# Tuning a Minibinder Against a SnoaL-Like Protein

The target is a SnoaL-like domain-containing protein from Bacillota, and the sequence used here may be just one domain of it.

Target sequence: MLTKLPQPVDAFFHAANGPDPDAFIANFTNNAILIDGAHEYSGINAIKEWSETDVFAAKVKYEVTNTVQRNQEIVVTARVDGNFDKTGLPDPLMLDHHFIIKEGKISRLTVQISKTSN

The binder is a 76-residue minibinder that meets the target with two helices.

Starting binder: SNETIEELEKKIEILENIFYFLLFLRRYLKRQAEKKGSKEAEELIKILRPIMKKVMKMLQKAIKRAKKKKEEEANQ

In silico complex, binder last:
């Protein structure tokens, strides 16, 4: 099944997978908020620092498996792998990405382990 | 015990919050071990791993039970 993503969401995964850190951060508004599980990163400088360690240094790769429009959010499920401690995480690791888009950029991203897939 | 869907969803929320806190803490300790060579951080990571495994197993069990109970109520 092929699902078409809005531009900043598609560009997010493409840049993360590249890897392309500059293209990655360009998808966010200046005041964007990222919530990665229990921790909030506010503004593009904090999100950039998060991406340096948790995406690019860990060589994380995303495989999008599902996309759902839900009210004002786009929810993308992706299989995630990389060089990180996998102990206590589900295998495969499926992450739900809840995007809110404003003016063609990501204004809020919440990342959680998917409850509906393994 | 015969938990309601509402009780199971509260349990899931609690276990998720605990798991995400432990995951954040483990990532923080990993950075301390790498940046400062902290052996204390390394030892704490070793302690956290089995706890995180247990919490994830409890969470998955609660999610499975909530899904089954929702299916049962939908079928009357």
């Amino acid at each position: 099944m092929l699902t078409k993503l809005p531009q900043p969401v598609d560009a997010f995964f493409h840049a993360a997978n590249g890897p392309d850190p500059d293209a990655f951060i360009a998808n966010f508004t200046n005041n964007a908020i990222l919530i990665d599980g229990a921790h909030e990163y506010s503004g593009i400088n904090a999100i950039k620092e998060w991406s340096e360690t948790d995406v690019f240094a860990a060589k994380v790769k995303y495989e999008v498996t599902n996309t759902v429009q839900r009210n004002q959010e786009i929810v993308v499920t992706a299989r995630v792998d990389g060089n990180f401690d996998k102990t206590g995480l589900p295998d495969p690791l499926m992450l739900d990405h809840h995007f809110i888009i404003k003016e063609g950029k990501i204004s809020r991203l919440t990342v959680q382990i998917s409850k509906t897939s393994n | 015990s015969n938990e309601t869907i509402e009780e199971l969803e509260k349990k899931i929320e609690i276990l998720e919050n605990i798991f995400y806190f432990l995951l954040f803490l483990r990532r923080y300790l990993k950075r301390q071990a790498e940046k400062k060579g902290s052996k204390e951080a390394e030892e704490l990571i070793k302690i956290l791993r089995p706890i995180m495994k247990k919490v994830m197993k409890m969470l998955q069990k609660a999610i499975k039970r909530a899904k089954k109970k929702k299916e049962e109520e939908a079928n009357q």

The site on the target includes a loop stretch from F84 to P90, a strand carrying Q112 and I113 that leads on to K115, and a patch from D36 to H39 alongside the helical residue D54. It offers acidic, basic and nonpolar side chains as well as exposed backbone.

Every structure and effect here comes from comparing computed models, and none is measured. Each mutant is built on the best design so far, called the template, and judged against it. Residues belong to the binder unless marked as the target's.

## 1. E16->N/R26->H/K67->N

On helix 1, E16 forms a salt bridge with target K115, while R26 pairs with target D85 and hydrogen-bonds to the backbone of target D85 and T87. K67, on helix 2, has no lasting contact.

The combination is a large loss for predicted binding, and the model cannot place the mutant reliably. Removing charge pairs at both ends of the interface may be responsible, but the mutations cannot be separated here.

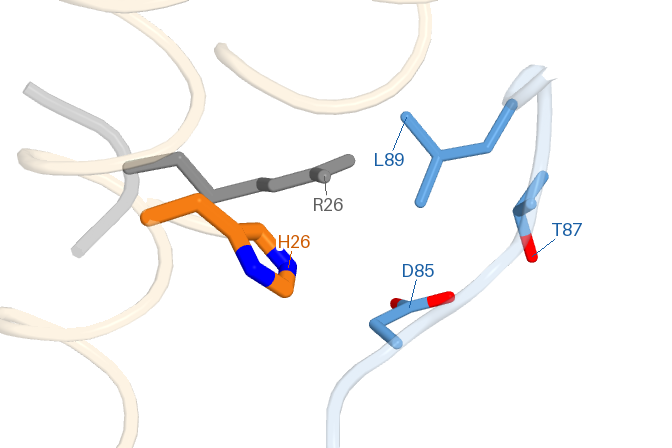
R26->H near target D85, T87 and L89, with the old side chain in gray, the new one in orange and target residues in blue. Only one of the repeated predictions is pictured each time, with dashes for its possible hydrogen bonds; the description keeps to bonds found in a majority of the models.

## 2. E16->N

This mutant changes only E16, the partner of target K115, to a shorter, neutral amide.

When introduced into this binder, E16->N severely impairs predicted binding, again leaving no dependable pose. Asparagine has less reach and cannot form a salt bridge, which suggests that the glutamate helps anchor this end of helix 1. This mutation alone could account for the previous result.

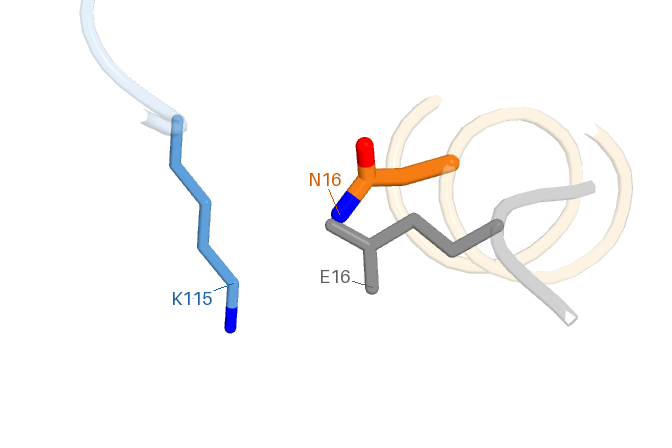
E16->N beside target K115.

## 3. E16->N/M52->L

The same replacement of the partner of target K115 now comes with a change at M52, which only grazes target G88 from helix 2.

The computed verdict is greatly reduced binding. There is a pose to inspect this time, and N16 holds on to nothing in it, while L52 merely brushes target T87 and G88. Y20 loses target A38 and I63 loses target K115. Leucine apparently cannot make up for the missing glutamate.

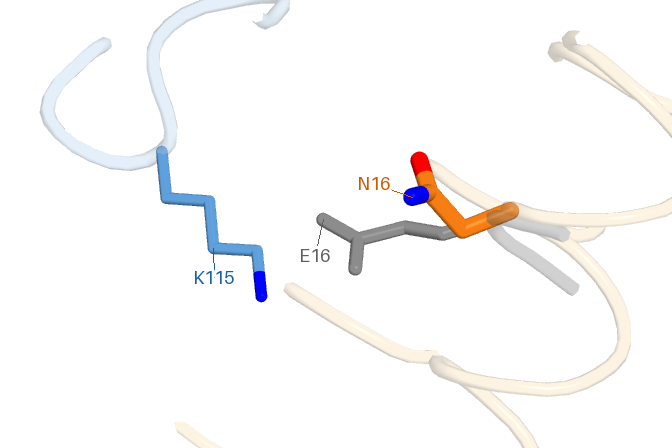
E16->N and target K115.

## 4. Y20->F

Y20, on helix 1, rests against target G37, A38, Q112 and I113 and hydrogen-bonds to the backbone of target I113. Phenylalanine keeps the ring and drops the hydroxyl.

Y20->F is a large loss for modelled binding, with no trustworthy placement. In this template, the hydroxyl's bond may be needed to hold helix 1 against the target strand.

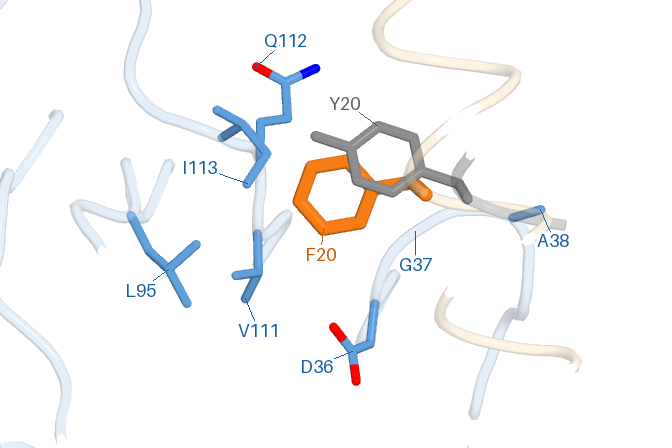
Y20->F among target G37, A38, Q112 and I113.

## 5. R26->K/R49->Y

Both arginines form salt bridges with target D85. R26 also bonds to that loop's backbone, and R49 leans on target T87 from helix 2.

In this binder, the pair is predicted to impair binding. K26 keeps its salt bridge but loses the bond to the backbone of target T87. Y49 trades its salt bridge for a hydrogen bond to target D85, K30 picks up a salt bridge there, and K53 leaves target T87. The loop may prefer arginine's broad hydrogen-bonding head, though either mutation could be the cause.

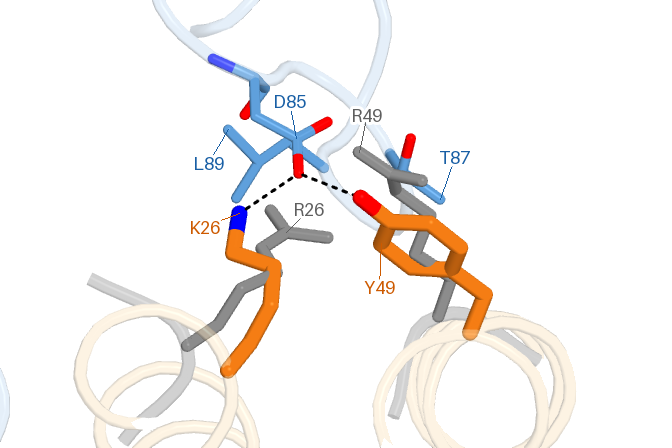
R26->K/R49->Y around target D85, T87 and L89.

## 6. L23->Y/K35->E/K67->N

L23, on helix 1, lies against target L89. Neither K35 on the same helix nor K67 on helix 2 touches the target consistently.

The verdict on this trio is improved predicted binding, and it becomes the template. Y23 keeps target L89 and adds a hydrogen bond to the backbone of target D85. N67 bonds to the backbone of target K115, while E35 makes no steady contact. R26 and M52 settle against target T87, whereas F19 loses target I113 and Y20 loses target A38 and Q112. New backbone bonds at both ends of the site plausibly help, but no one mutation can claim the gain.

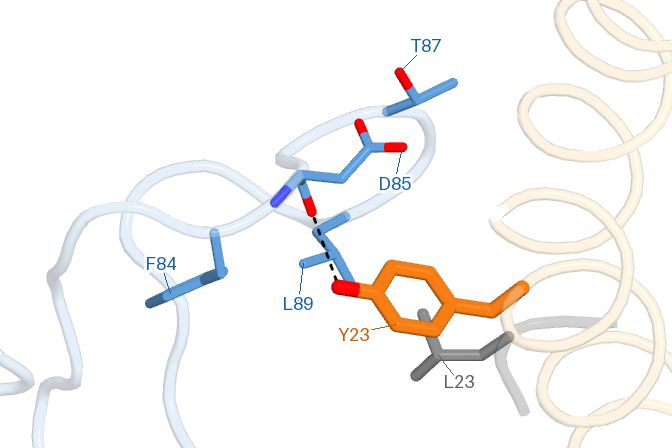
L23->Y near target F84, D85, T87 and L89.

## 7. Y20->F

The mutation from mutant 4 returns on the new template. Here Y20 touches target G37 and I113 and still bonds to the backbone of the latter.

Y20->F is now a gain for predicted binding and is carried forward. The ring keeps both neighbors, and E16 takes up a hydrogen bond to the backbone of target I113 while packing against target Q112 and I113. The hydroxyl may be dispensable because E16 stands in for it and the new bonds at 23 and 67 steady the pose. A mutation's effect can reverse when its surroundings change.

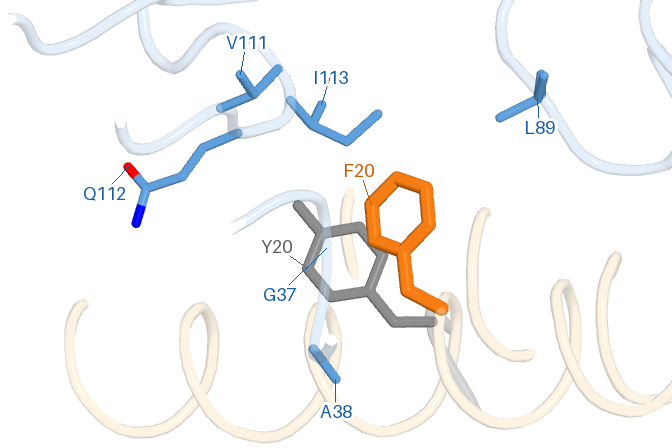
Y20->F with target G37, L89 and I113.

## 8. N17->D

N17, on helix 1, makes only glancing contact with target A38. Aspartate has nearly the same shape but carries a negative charge.

When introduced into the template, N17->D has essentially no effect on predicted binding and is not kept. D17 skims target A38 just as lightly, so the position seems too peripheral for this charge to matter.

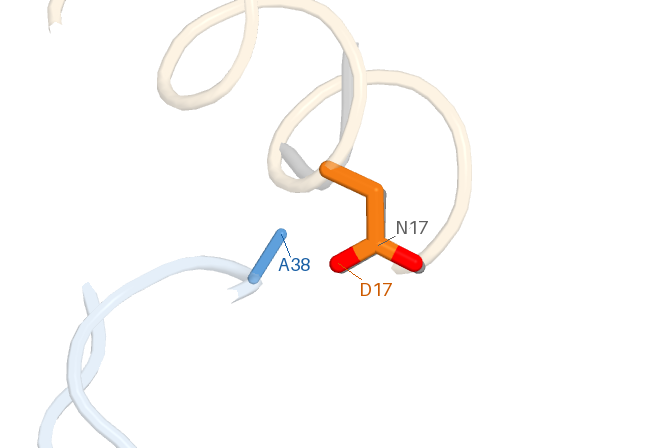
N17->D next to target A38.

## 9. N17->Q/K30->I

N17, at the fringe of target A38, is lengthened. K30, farther along helix 1, forms a salt bridge with target D85 and is exchanged for a branched hydrocarbon.

The computed verdict is roughly unchanged binding, so the template stays. Q17 only brushes target A38, and I30 only brushes target D85. The salt bridge appears expendable in this mutant, perhaps because R26 also pairs with that aspartate.

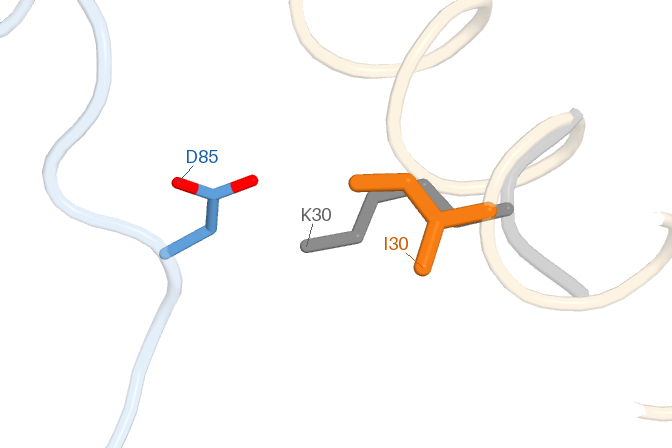
K30->I beside target D85.

## 10. E16->Y/F20->N

E16 pairs with target K115, packs on target Q112 and I113, and bonds to the backbone of target I113. F20 covers target G37 and I113.

The double mutation is a loss for predicted binding. Y16 and N20 both bond to the backbone of target I113, but the binder shifts. E13 takes over the salt bridge to target K115, I12 loses that residue, and Y23 comes away from target D85. Local hydrogen bonds seem a poor trade for the ring's packing and a pose that suits the whole helix.

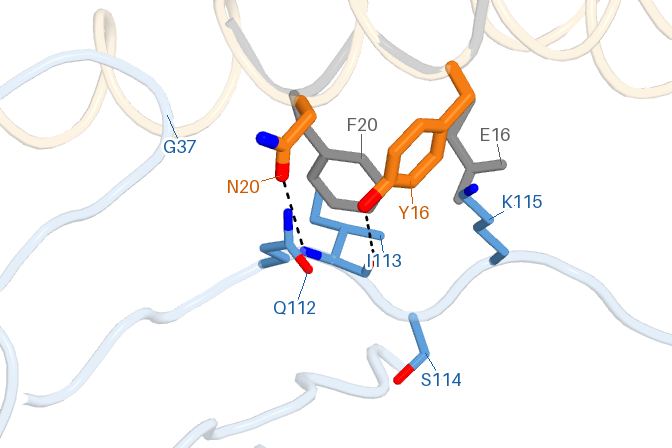
E16->Y/F20->N near target G37, Q112, I113 and K115.

## 11. Y23->A

Y23 packs against target D85 and L89 and bonds to the backbone of target D85. Alanine cuts it back to a methyl group.

In this binder, Y23->A impairs modelled binding. A23 no longer holds any contact, and a new touch between M56 and target G88 does not compensate. This single mutation shows that the tyrosine contributes, although it cannot distinguish the ring from the hydroxyl.

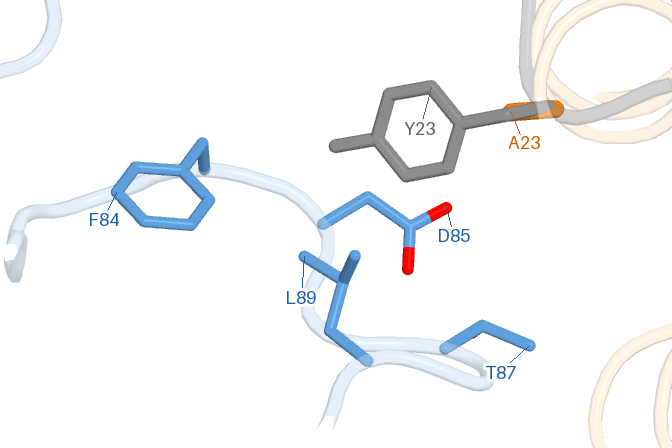
Y23->A facing target F84, D85, T87 and L89.

## 12. F19->M/R26->Y/R27->H

All three positions lie on helix 1. F19 sits on target G88 and L89, R26 pairs with target D85 and bonds to target T87, and R27 forms a salt bridge with target D54.

The verdict is sharply reduced predicted binding, and the model finds no convincing pose. Giving up an aromatic ring and the charges facing these aspartates probably removes too much at once, but each mutation's share is unknown.

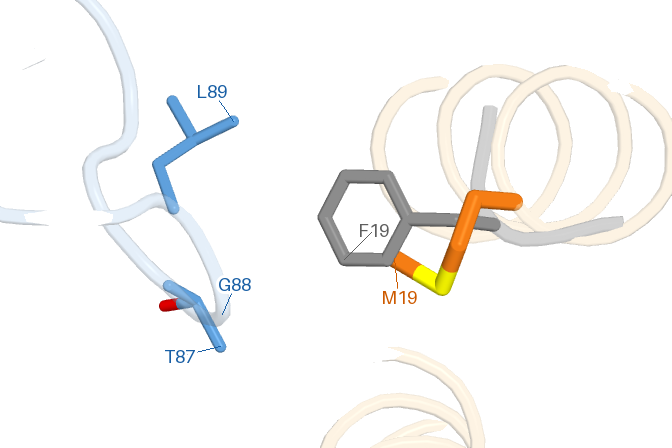
F19->M with target T87, G88 and L89.

## 13. M56->A

M56 reaches from helix 2 to target P90 and I113, linking the loop and the strand.

M56->A is a large loss for computed binding, and the binder's placement becomes uncertain. Alanine is probably too short to cover these nonpolar residues, leaving a gap in the middle of the interface.

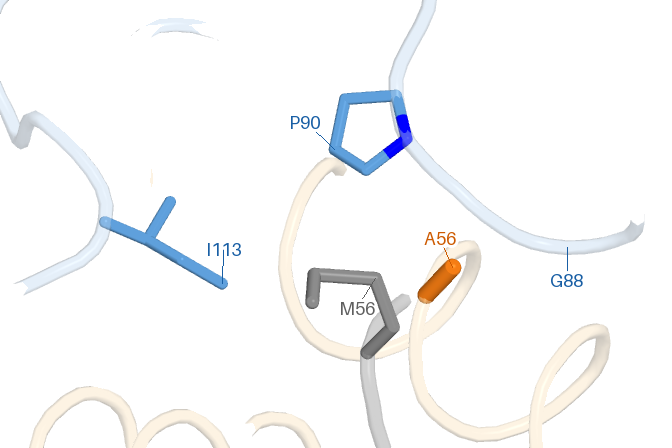
M56->A near target G88, P90 and I113.

## 14. Y23->F/K30->R/L59->F

Y23 bonds to the backbone of target D85 and packs on target D85 and L89. K30 pairs with target D85, and L59 touches target I113 from helix 2.

Together, these mutations are predicted to impair binding severely. F23 keeps target L89 but loses target D85. R30 retains the salt bridge, and F59 extends to target K115. R26 rearranges onto the loop backbone, while E16 stops packing on target I113 and M52 leaves target T87. The missing hydroxyl is one suspect, but the effect exceeds that of Y23->A, so R30 or the bulkier F59 may contribute.

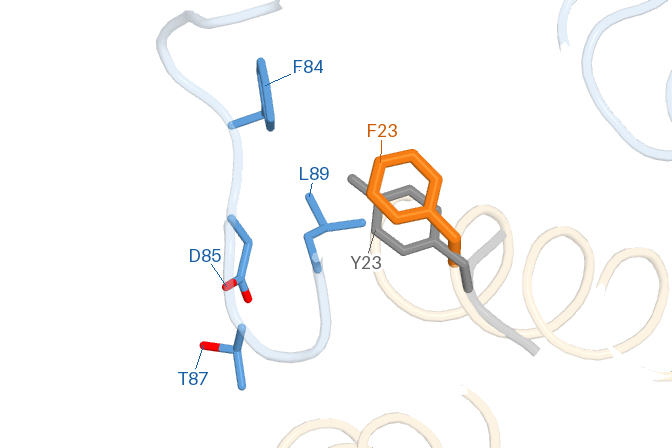
Y23->F beside target F84, D85, T87 and L89.

## 15. K30->H

K30, with its salt bridge to target D85, is replaced by a shorter, mostly neutral ring.

The verdict on K30->H is greatly reduced predicted binding. H30 packs on target F84 and D85, and the binder moves. F20 gains target L95 and V111, but Y23 loses target D85 and F19 loses target G88. Since isoleucine was tolerated in mutant 9, the altered pose is a likelier explanation than the lost charge alone.

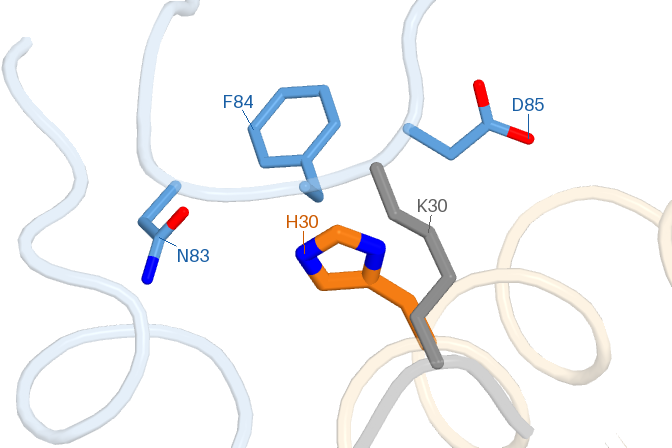
K30->H near target N83, F84 and D85.

## 16. K30->R/M56->F

K30, which pairs with target D85, stays positive as arginine. M56, lying on target P90 and I113, becomes aromatic.

The pair is a large loss for predicted binding and yields no reliable pose. A rigid ring may not fit where flexible methionine does. However, K30->R also appears in mutant 14 and is never tested alone, so it cannot be cleared.

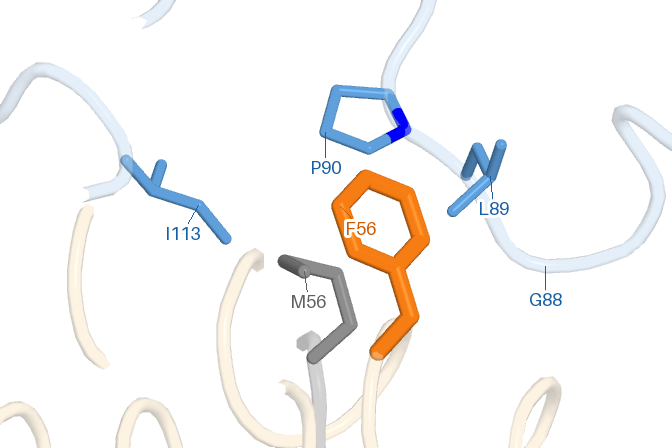
M56->F among target G88, L89, P90 and I113.

## 17. K30->N

The lysine that pairs with target D85 now becomes a small, neutral amide.

When introduced into this binder, K30->N strongly impairs modelled binding. N30 hardly reaches target D85, Y23 stops packing on it, and M52 loses target T87, although M56 gains target G88. The hold on the loop seems to loosen. The contacts do not explain why isoleucine, which also loses the salt bridge, fares so much better in mutant 9.

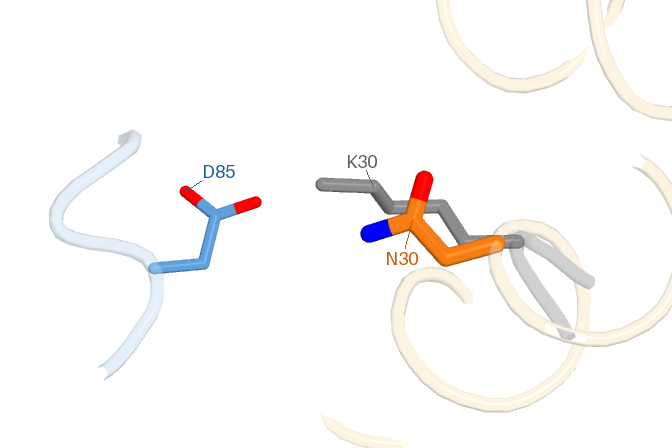
K30->N and target D85.

## 18. F24->R/K46->E

F24, on helix 1, rests on target H39. K46, on helix 2, has no persistent target contact.

The computed verdict is improved binding, and this mutant becomes the template. R24 keeps target H39 and adds a hydrogen bond to the backbone of target G37, while E46 forms no lasting contact. Arginine can pack with its long stem and donate bonds from its tip, which likely suits this polar patch. An indirect contribution from K46->E remains possible.

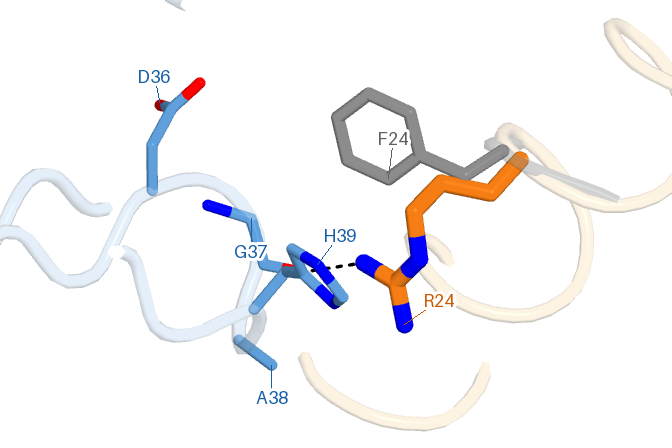
F24->R near target D36, G37, A38 and H39.

## 19. N17->K/R24->K/R26->K

N17 grazes target A38. R24 lies on target H39 and bonds to the backbone of target G37, while R26 engages target D85 and T87.

The triple mutation is a loss for predicted binding. K17 packs on target A38, and K26 preserves the arginine's contacts. K24 keeps target H39 and gains a salt bridge with target D36 and a hydrogen bond to target Y41, but loses target G37. That backbone bond may be worth more than its replacements, though the contacts give no clear explanation.

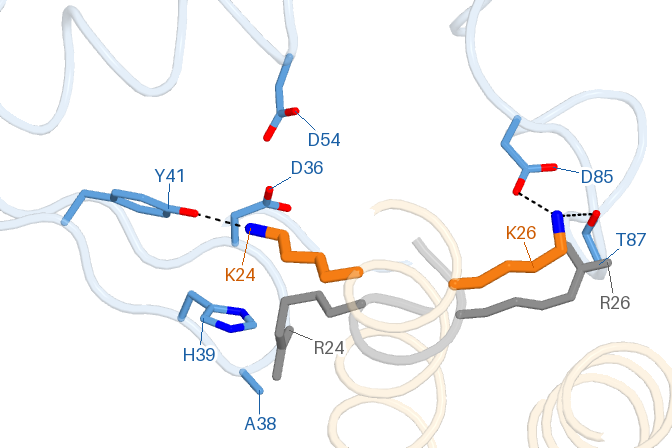
R24->K/R26->K with target D36, H39, Y41, D85 and T87.

## The resulting design

The best design overall is mutant 18, which carries Y20->F/L23->Y/F24->R/K35->E/K46->E/K67->N. Its predicted binding is far better than that of the starting binder, and its interface is modelled with confidence.

Final binder: SNETIEELEKKIEILENIFFFLYRLRRYLKRQAEEKGSKEAEELIEILRPIMKKVMKMLQKAIKRANKKKEEEANQ

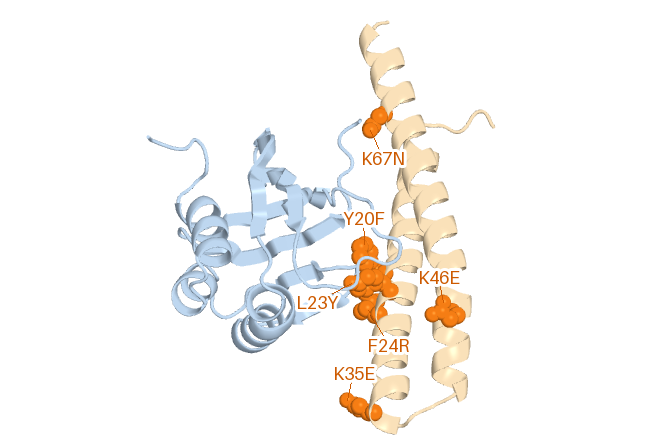
The whole final complex, with the target in pale blue, the binder in pale orange and the side chains that differ from the start as orange spheres.

## What this target wants

The predictions favor a nonpolar center, with F19, F20 and M56 covering target G88, L89, P90 and I113. Position 56 does best with long, flexible methionine. At position 20, phenylalanine is preferred only after the changes of mutant 6, and the starting binder needs its tyrosine.

Around that center, they favor charge pairs and bonds to the target's backbone. Glutamate at 16 serves target K115 and I113, and tyrosine at 23 holds target D85 and L89. Arginine at 26 and lysine at 30 face target D85, and R27 meets target D54. R24 and N67 bond to the backbone of target G37 and K115 respectively, although neither is tested alone. Position 17 tolerates aspartate or glutamine.

The models argue against asparagine at 16, alanine at 23 or 56, and histidine or asparagine at 30. Combinations that replace R26, even with lysine, also fare worse, as do those that put phenylalanine at 23, 56 or 59. Be wary, too, of new contacts that come with a shifted pose, since here they coincide with Y23 losing its hold on the target loop.